Student: The target is a bacterial protein, Immunity protein 40, or possibly one domain of it: MTKEEYLNKHIYQGLKNLNTGFDAPSIYYFSENDFQVILKRVEEKGIGLTGIEPWQNGEYFDVKCFEDYDKLSTNSRWYWKAFEEFCKLNIRDLQFAASFYIPQENLISI

The starting design is this nanobody: EVQLVESGGGVVQPGRSLRLSCAASGFTFSRYLMHWVRQAPGKGLEWIGNIYPKGKTYYNPSLKSLVTISRDDSTNTLYLQMNSLRAEDTAIYYCARSKGLAGFDLDYLDYWGKGTLVTVSS

The two are predicted to dock like this:
């Protein structure tokens, strides 16, 4: 299956996409609460997160990438730490997107 | 209309440095991620790196020590500084843009320049 199909089936399922057209239609944005669910699912699947990119009012706010924290995008400590750092800013209207690394073995699984 | 025009390519000796420029027009440059991508003769596309609005940069790990990406939002210009050039750096160099979320995934690059040829030859 494609990366997009995998994300829709396993990661994004049942969560509200906040992208009203301010970014490319394939990029999903989530509330802080829903993004926590995204990270739990990524961790459960053992896939990687390469970057976390909060936006505010349809505009880029900041980015954190695994390279700033760890050598492995699959190490869950980096993205939980990065997400915690964003949450500590106490900014209520951040909309979160992420970029993913999906190992080839996960894309060919049944 | 969105336009990206690369310049600064040419023939350069191994071990030298070269700075490429990309002039952008037709969009609000400061709000977009900008990228450099190259294609060596007979090879596939290779992502070099990007620069976010506000200036944060990320690089292809294999090229990280050799390149620096910068932007000047006042002149709508993207730059690629390349150091210690090698024959394997011979390629067409493209600038491209995305609005967000563009690590190594070239599928998010919506507009590309025509490219500028860099030839590293002794």

How does it sit on the target?

Tutor: All structures and outcomes here are model predictions, and experiments might show something different. Numbering runs sequentially along each chain, not by an antibody scheme. The binder's CDR2 loop, from Tyr52 to Tyr58, lies against target Glu53 and the stretch from Tyr60 to Asp68. In CDR3, Lys99, Leu101 and Tyr108 cover a patch including target Phe22, Ile27 and Trp55. Arg31 in CDR1 forms a salt bridge with target Glu59.

Student: What does Y58H+L101I do?

Tutor: Predicted binding is weaker than for the starting design. Binder Tyr58 originally hydrogen-bonds to target Asp68, while binder Leu101 nestles against target Ile27, Glu53, Ala97 and Ala98. Histidine's shorter reach or isoleucine's earlier branching might spoil that fit, but the candidate cannot be placed reliably.

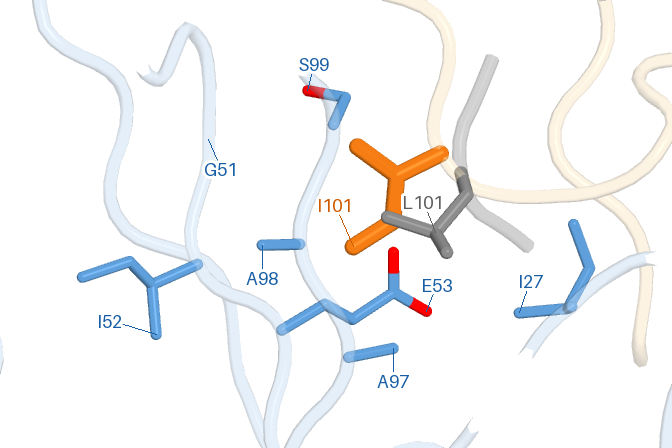
L101I is shown near target Ile27, Glu53 and Ala97, with the old side chain gray, the new one orange and target residues blue. Each close-up shows one of several predicted models, with close polar atoms joined by dashes; only those that persist from model to model count as bonds in the text.

Student: How about K56L+Y58W+K99F?

Tutor: By the model, it is much less likely to bind. The binder's two lysines hydrogen-bond to the target backbone at Val63 and Phe22, which leucine and phenylalanine side chains cannot do. Tyr58 is replaced too, and without a dependable structure the cause stays open.

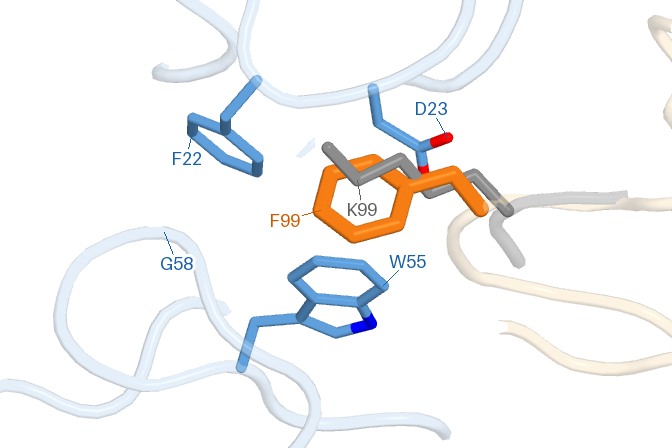
K99F is shown with target Phe22, Asp23 and Trp55.

Student: And K99L+L101A+Y108F?

Tutor: Predicted binding is about unchanged, so the starting design stays. Binder Leu99 rests on target Ala24, and binder Phe108 only grazes the surface. The binder's Ala101 covers less than leucine did, but its backbone bonds to target Ser99, and binder Asp105 gains a salt bridge with target Lys3. Gains and losses may cancel.

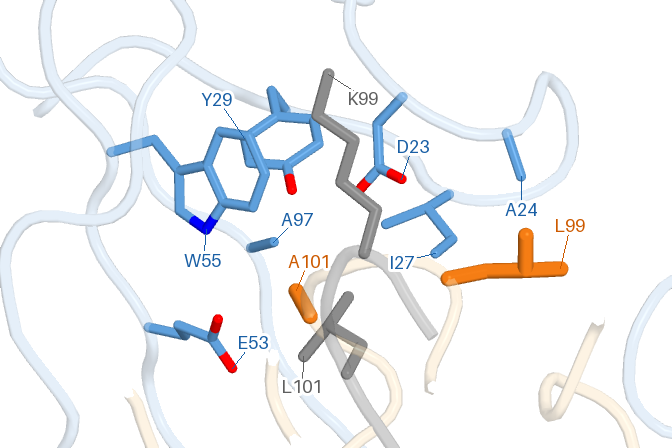
L101A and K99L are shown with target Ala24, Ile27 and Glu53.

Student: What about G103Q alone?

Tutor: The predicted effect is roughly neutral, and the change is not kept. The binder's glycine has no lasting contact, and glutamine merely brushes target Thr50, Cys65 and Ser99.

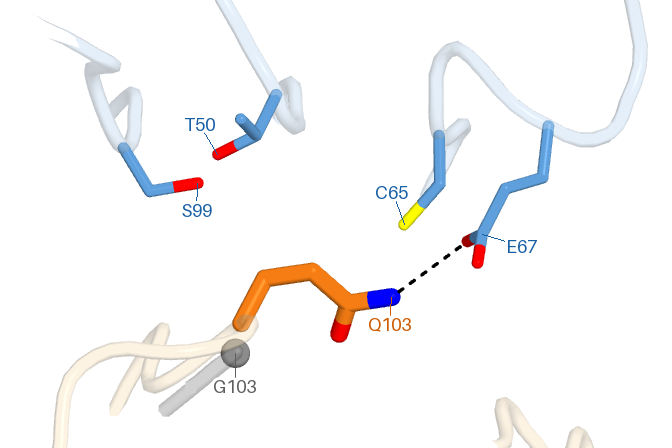
G103Q is shown with target Thr50, Cys65 and Ser99.

Student: How does R31Y+Y58L fare?

Tutor: It is computed to be unfavorable. The binder gives up the charge that pairs with target Glu59 and the hydroxyl that bonds to target Asp68. Either loss could matter, though the new arrangement is uncertain.

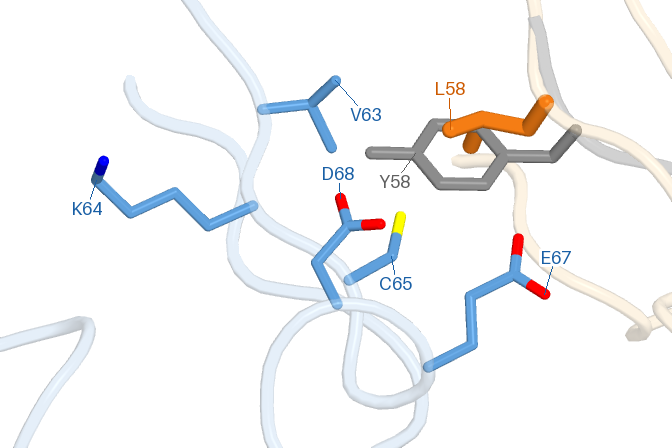
Y58L is shown with target Val63, Cys65 and Asp68.

Student: What happens with Y59W+G100A+Y108R?

Tutor: The predicted effect is negative. Binder Tyr59 and Gly100 hardly reach the target, while binder Tyr108 leans on target Ile27. Arginine may suit that nonpolar neighbor poorly, or the loop may need glycine's flexibility, but there is no trustworthy pose to tell.

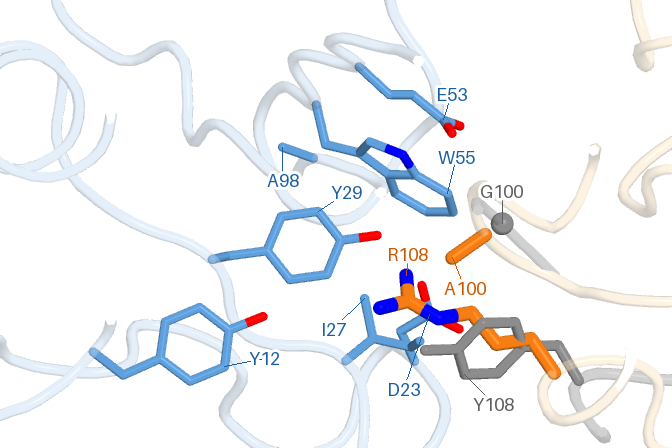
G100A and Y108R are shown with target Asp23, Ile27 and Trp55.

Student: And Y52R+K56S?

Tutor: Predicted binding is far weaker. The ring of binder Tyr52 fits against target Glu53, Tyr60 and Val63, and binder Lys56 reaches that valine's backbone. Arginine lacks the ring and serine the length, plausible reasons why no clear binding mode emerges.

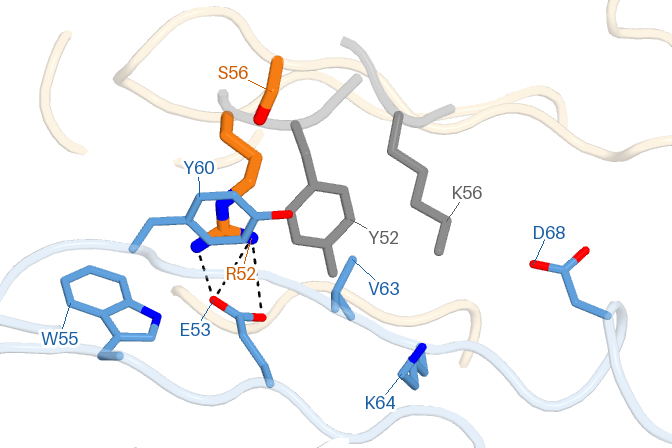
Y52R and K56S are shown with target Glu53, Tyr60 and Val63.

Student: What comes of P53H+K54W+K99W?

Tutor: This candidate is computed to be strongly unfavorable. Binder Pro53 and Lys54 normally lie against target Tyr60, with the lysine bonding to the backbone of target Phe61. Bulky rings may crowd this spot, but binder Lys99 changes too, and the resulting contacts are unresolved.

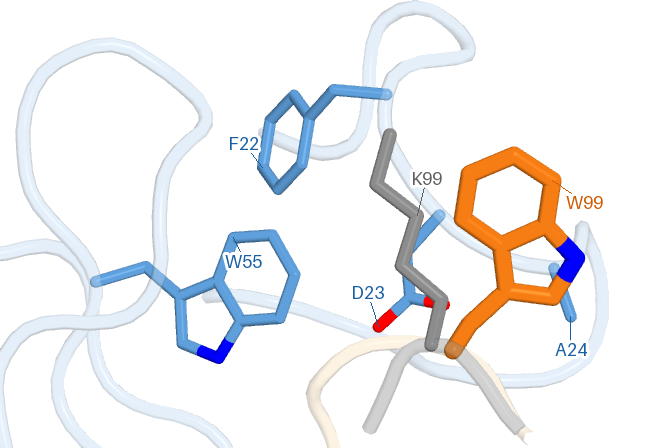
K99W is laid onto the earlier design's pose, beside target Phe22, Asp23 and Trp55.

Student: What does F104R do?

Tutor: Predicted binding is stronger, making this the best design so far. Binder Phe104 has no stable partner, whereas arginine forms a salt bridge with target Glu67. Binder Tyr58 also settles against target Glu67 and Asp68 while leaving Val63, and binder Lys99 lets go of target Phe22. A positive charge appears to suit this acidic patch.

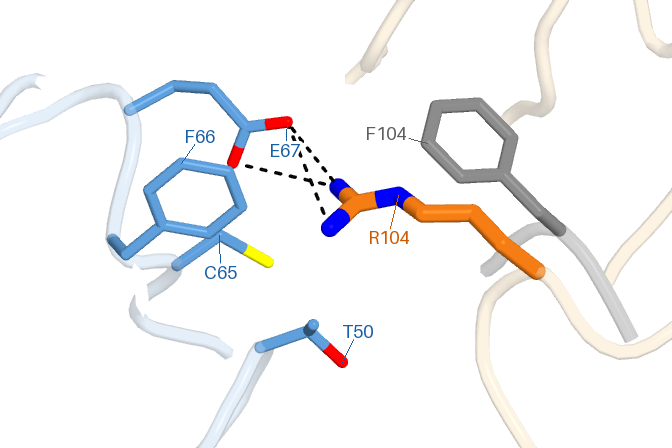
F104R is shown with target Thr50, Cys65 and Glu67.

Student: On that design, what about T57S+L101A+G103Q?

Tutor: It is more likely to bind, by the model, and all three changes carry forward. Binder Ala101 keeps leucine's contact with target Trp55 and adds a backbone hydrogen bond to target Asp23. Binder Gln103 now lies against target Ile27, and binder Ala102 against target Glu53. The binder's position 57 has no steady contact either way. Since G103Q alone is neutral in the starting design, the benefit may depend on how the loop settles as a whole.

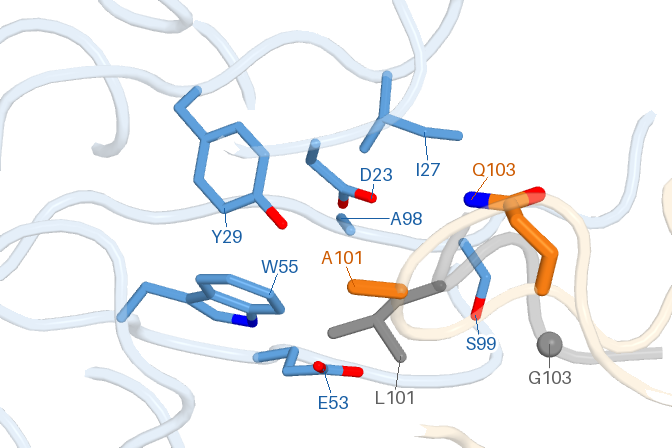
L101A and G103Q are shown with target Asp23, Ile27 and Trp55.

Student: How does P53F+Y58T+A102Q compare?

Tutor: The predicted effect is strongly negative. Binder Thr58 only skims target Cys65, losing tyrosine's hold on target Glu67 and Asp68. Binder Gln102 keeps a backbone bond to target Glu53 but loses the one to Ser99. Binder Phe53 still meets target Tyr60, yet the neighboring lysines lose their links to target Phe61 and Asp62. The cost may be shared among these losses.

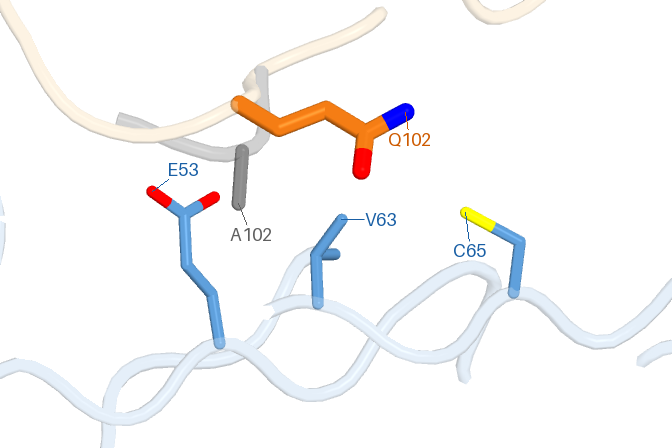
A102Q is shown with target Glu53, Val63 and Cys65.

Student: And A102P+Q103S?

Tutor: The model makes it less likely to bind. Binder Pro102 touches more target residues than alanine does, but loses the backbone bond to target Glu53, perhaps because proline has no amide hydrogen to donate. Binder Ser103 also lacks glutamine's contact with target Ile27, so neither change can be blamed alone.

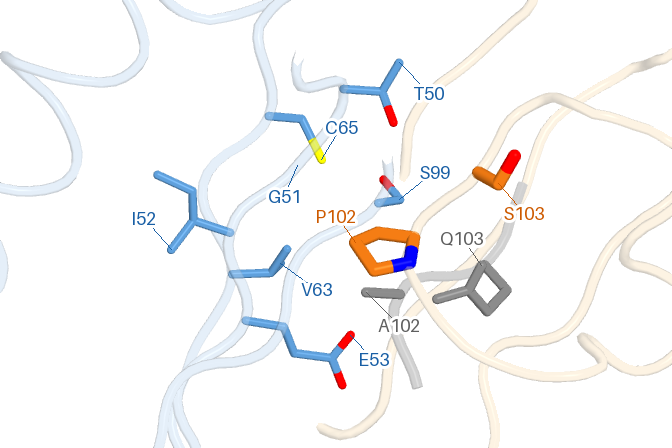
A102P and Q103S are shown with target Glu53, Val63 and Ser99.

Student: What about R31S+A102F?

Tutor: The pair is computed to be favorable and gives the new best design so far. The local contacts do not explain this: binder Ser31 drops the salt bridge with target Glu59, and binder Phe102 loses backbone bonds to target Glu53 and Ser99. Elsewhere, binder Tyr52 and Tyr108 gain hydrogen bonds to target Glu53 and Ser26, respectively, so the benefit may be indirect.

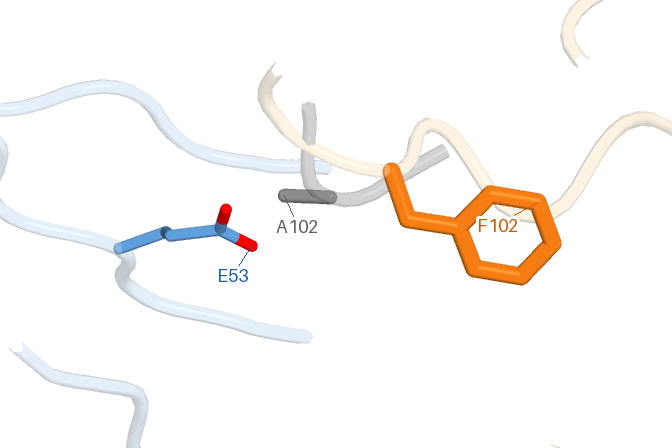
A102F is shown with target Glu53.

Student: What happens with Q103Y?

Tutor: Predicted binding is weaker. Binder Gln103 rests on target Ile27 and bonds to the backbone of target Ala98. Tyrosine instead bonds to target Tyr12 and lies against target Ser99 and Phe100. Meanwhile, binder Ala101 and Arg104 lose their bonds to target Asp23 and Thr50, suggesting that the ring makes its contacts at its neighbors' expense.

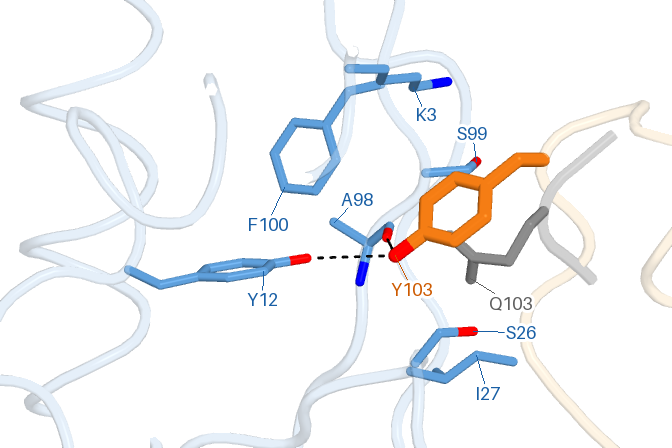
Q103Y is shown with target Tyr12, Ile27, Ala98 and Phe100.

Student: And P53W?

Tutor: By the model, that candidate is far less likely to bind. Tryptophan contacts target Tyr60 as proline does, but binder Lys54 loses its hydrogen bond to the backbone of target Phe61. Compact, rigid proline probably shapes this turn, which also fits the earlier candidates with histidine or phenylalanine here.

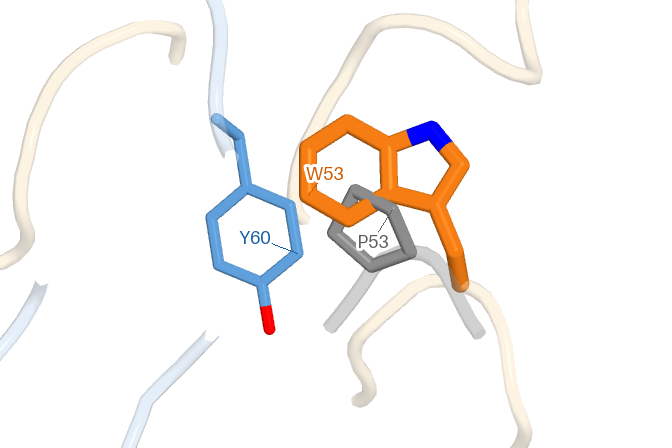
P53W is shown with target Tyr60.

Student: How does Y52F+Y58T+R104F fare?

Tutor: Predicted binding is much weaker. Binder Phe52 and Thr58 keep some packing but lose the hydrogen bonds to target Glu53 and Asp68, and binder Phe104 loses arginine's contacts with target Thr50 and Glu67. Binder Lys56 switches its salt bridge from target Asp62 to Asp68. Packing apparently cannot replace this set of polar contacts.

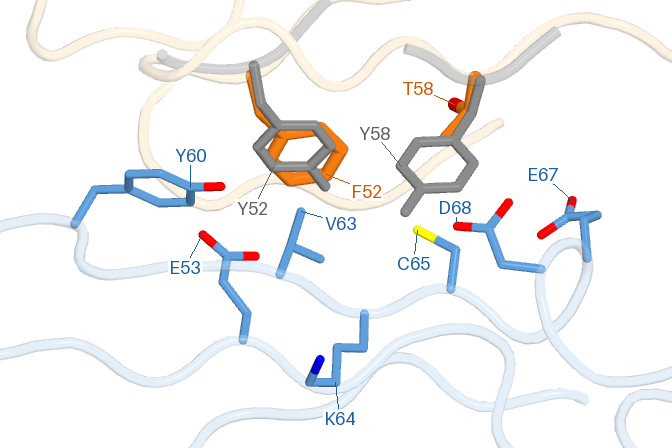
Y52F and Y58T are shown with target Glu53, Cys65 and Asp68.

Student: What does Y52K+A101N+Y108N do?

Tutor: It has a large negative predicted effect. The binder loses the tyrosines that bond to target Glu53 and Ser26 and cover target Tyr60, Val63 and Ile27, while asparagine adds bulk near target Asp23. Lost ring packing is a possible cause, but the candidate's placement is too uncertain to confirm it.

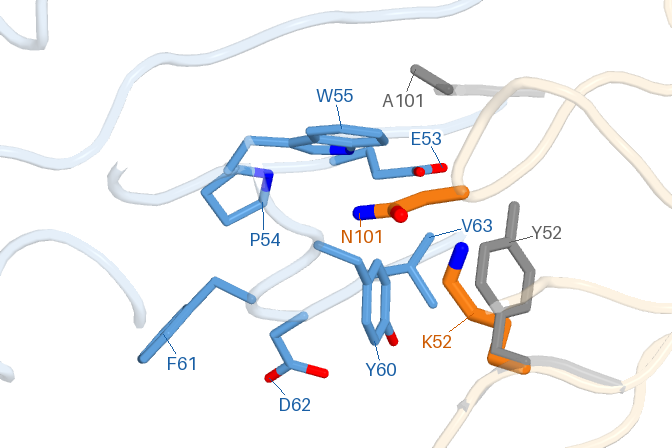
A101N and Y52K are laid onto the earlier design's pose, near target Glu53, Trp55 and Tyr60.

Student: Which design is best overall?

Tutor: The one carrying R31S+T57S+L101A+A102F+G103Q+F104R, whose predicted binding is far stronger than the starting design's, with a confidently modelled interface: EVQLVESGGGVVQPGRSLRLSCAASGFTFSSYLMHWVRQAPGKGLEWIGNIYPKGKSYYNPSLKSLVTISRDDSTNTLYLQMNSLRAEDTAIYYCARSKGAFQRDLDYLDYWGKGTLVTVSS

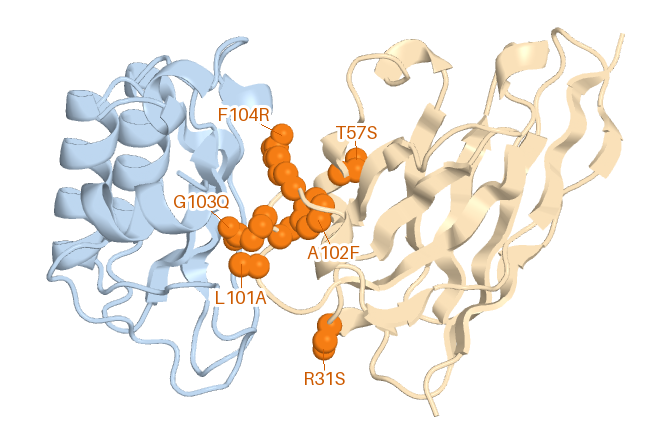
The whole final complex is shown with the target pale blue, the binder pale orange and the side chains that differ from the start as orange spheres.

Student: So what does this target want from a binder?

Tutor: The predictions favor hydrogen-bond donors and positive charges facing its acidic residues, supported by ring packing. In the binder's CDR2, that means tyrosines at 52 and 58 for target Glu53 and Asp68, proline at 53 against target Tyr60, and lysines at 54 and 56 for the target backbone and Asp62.

In CDR3, they favor arginine at 104 for target Glu67 and glutamine at 103 for target Ile27 and Ala98. A small alanine at binder position 101 and tyrosine at 108 complete the interface. Single changes support the choices at binder positions 53, 103 and 104, while the others rest on combinations and contacts.

The predictions disfavor bulky rings at binder position 53, tyrosine at 103, and combinations that replace Tyr52 or Tyr58.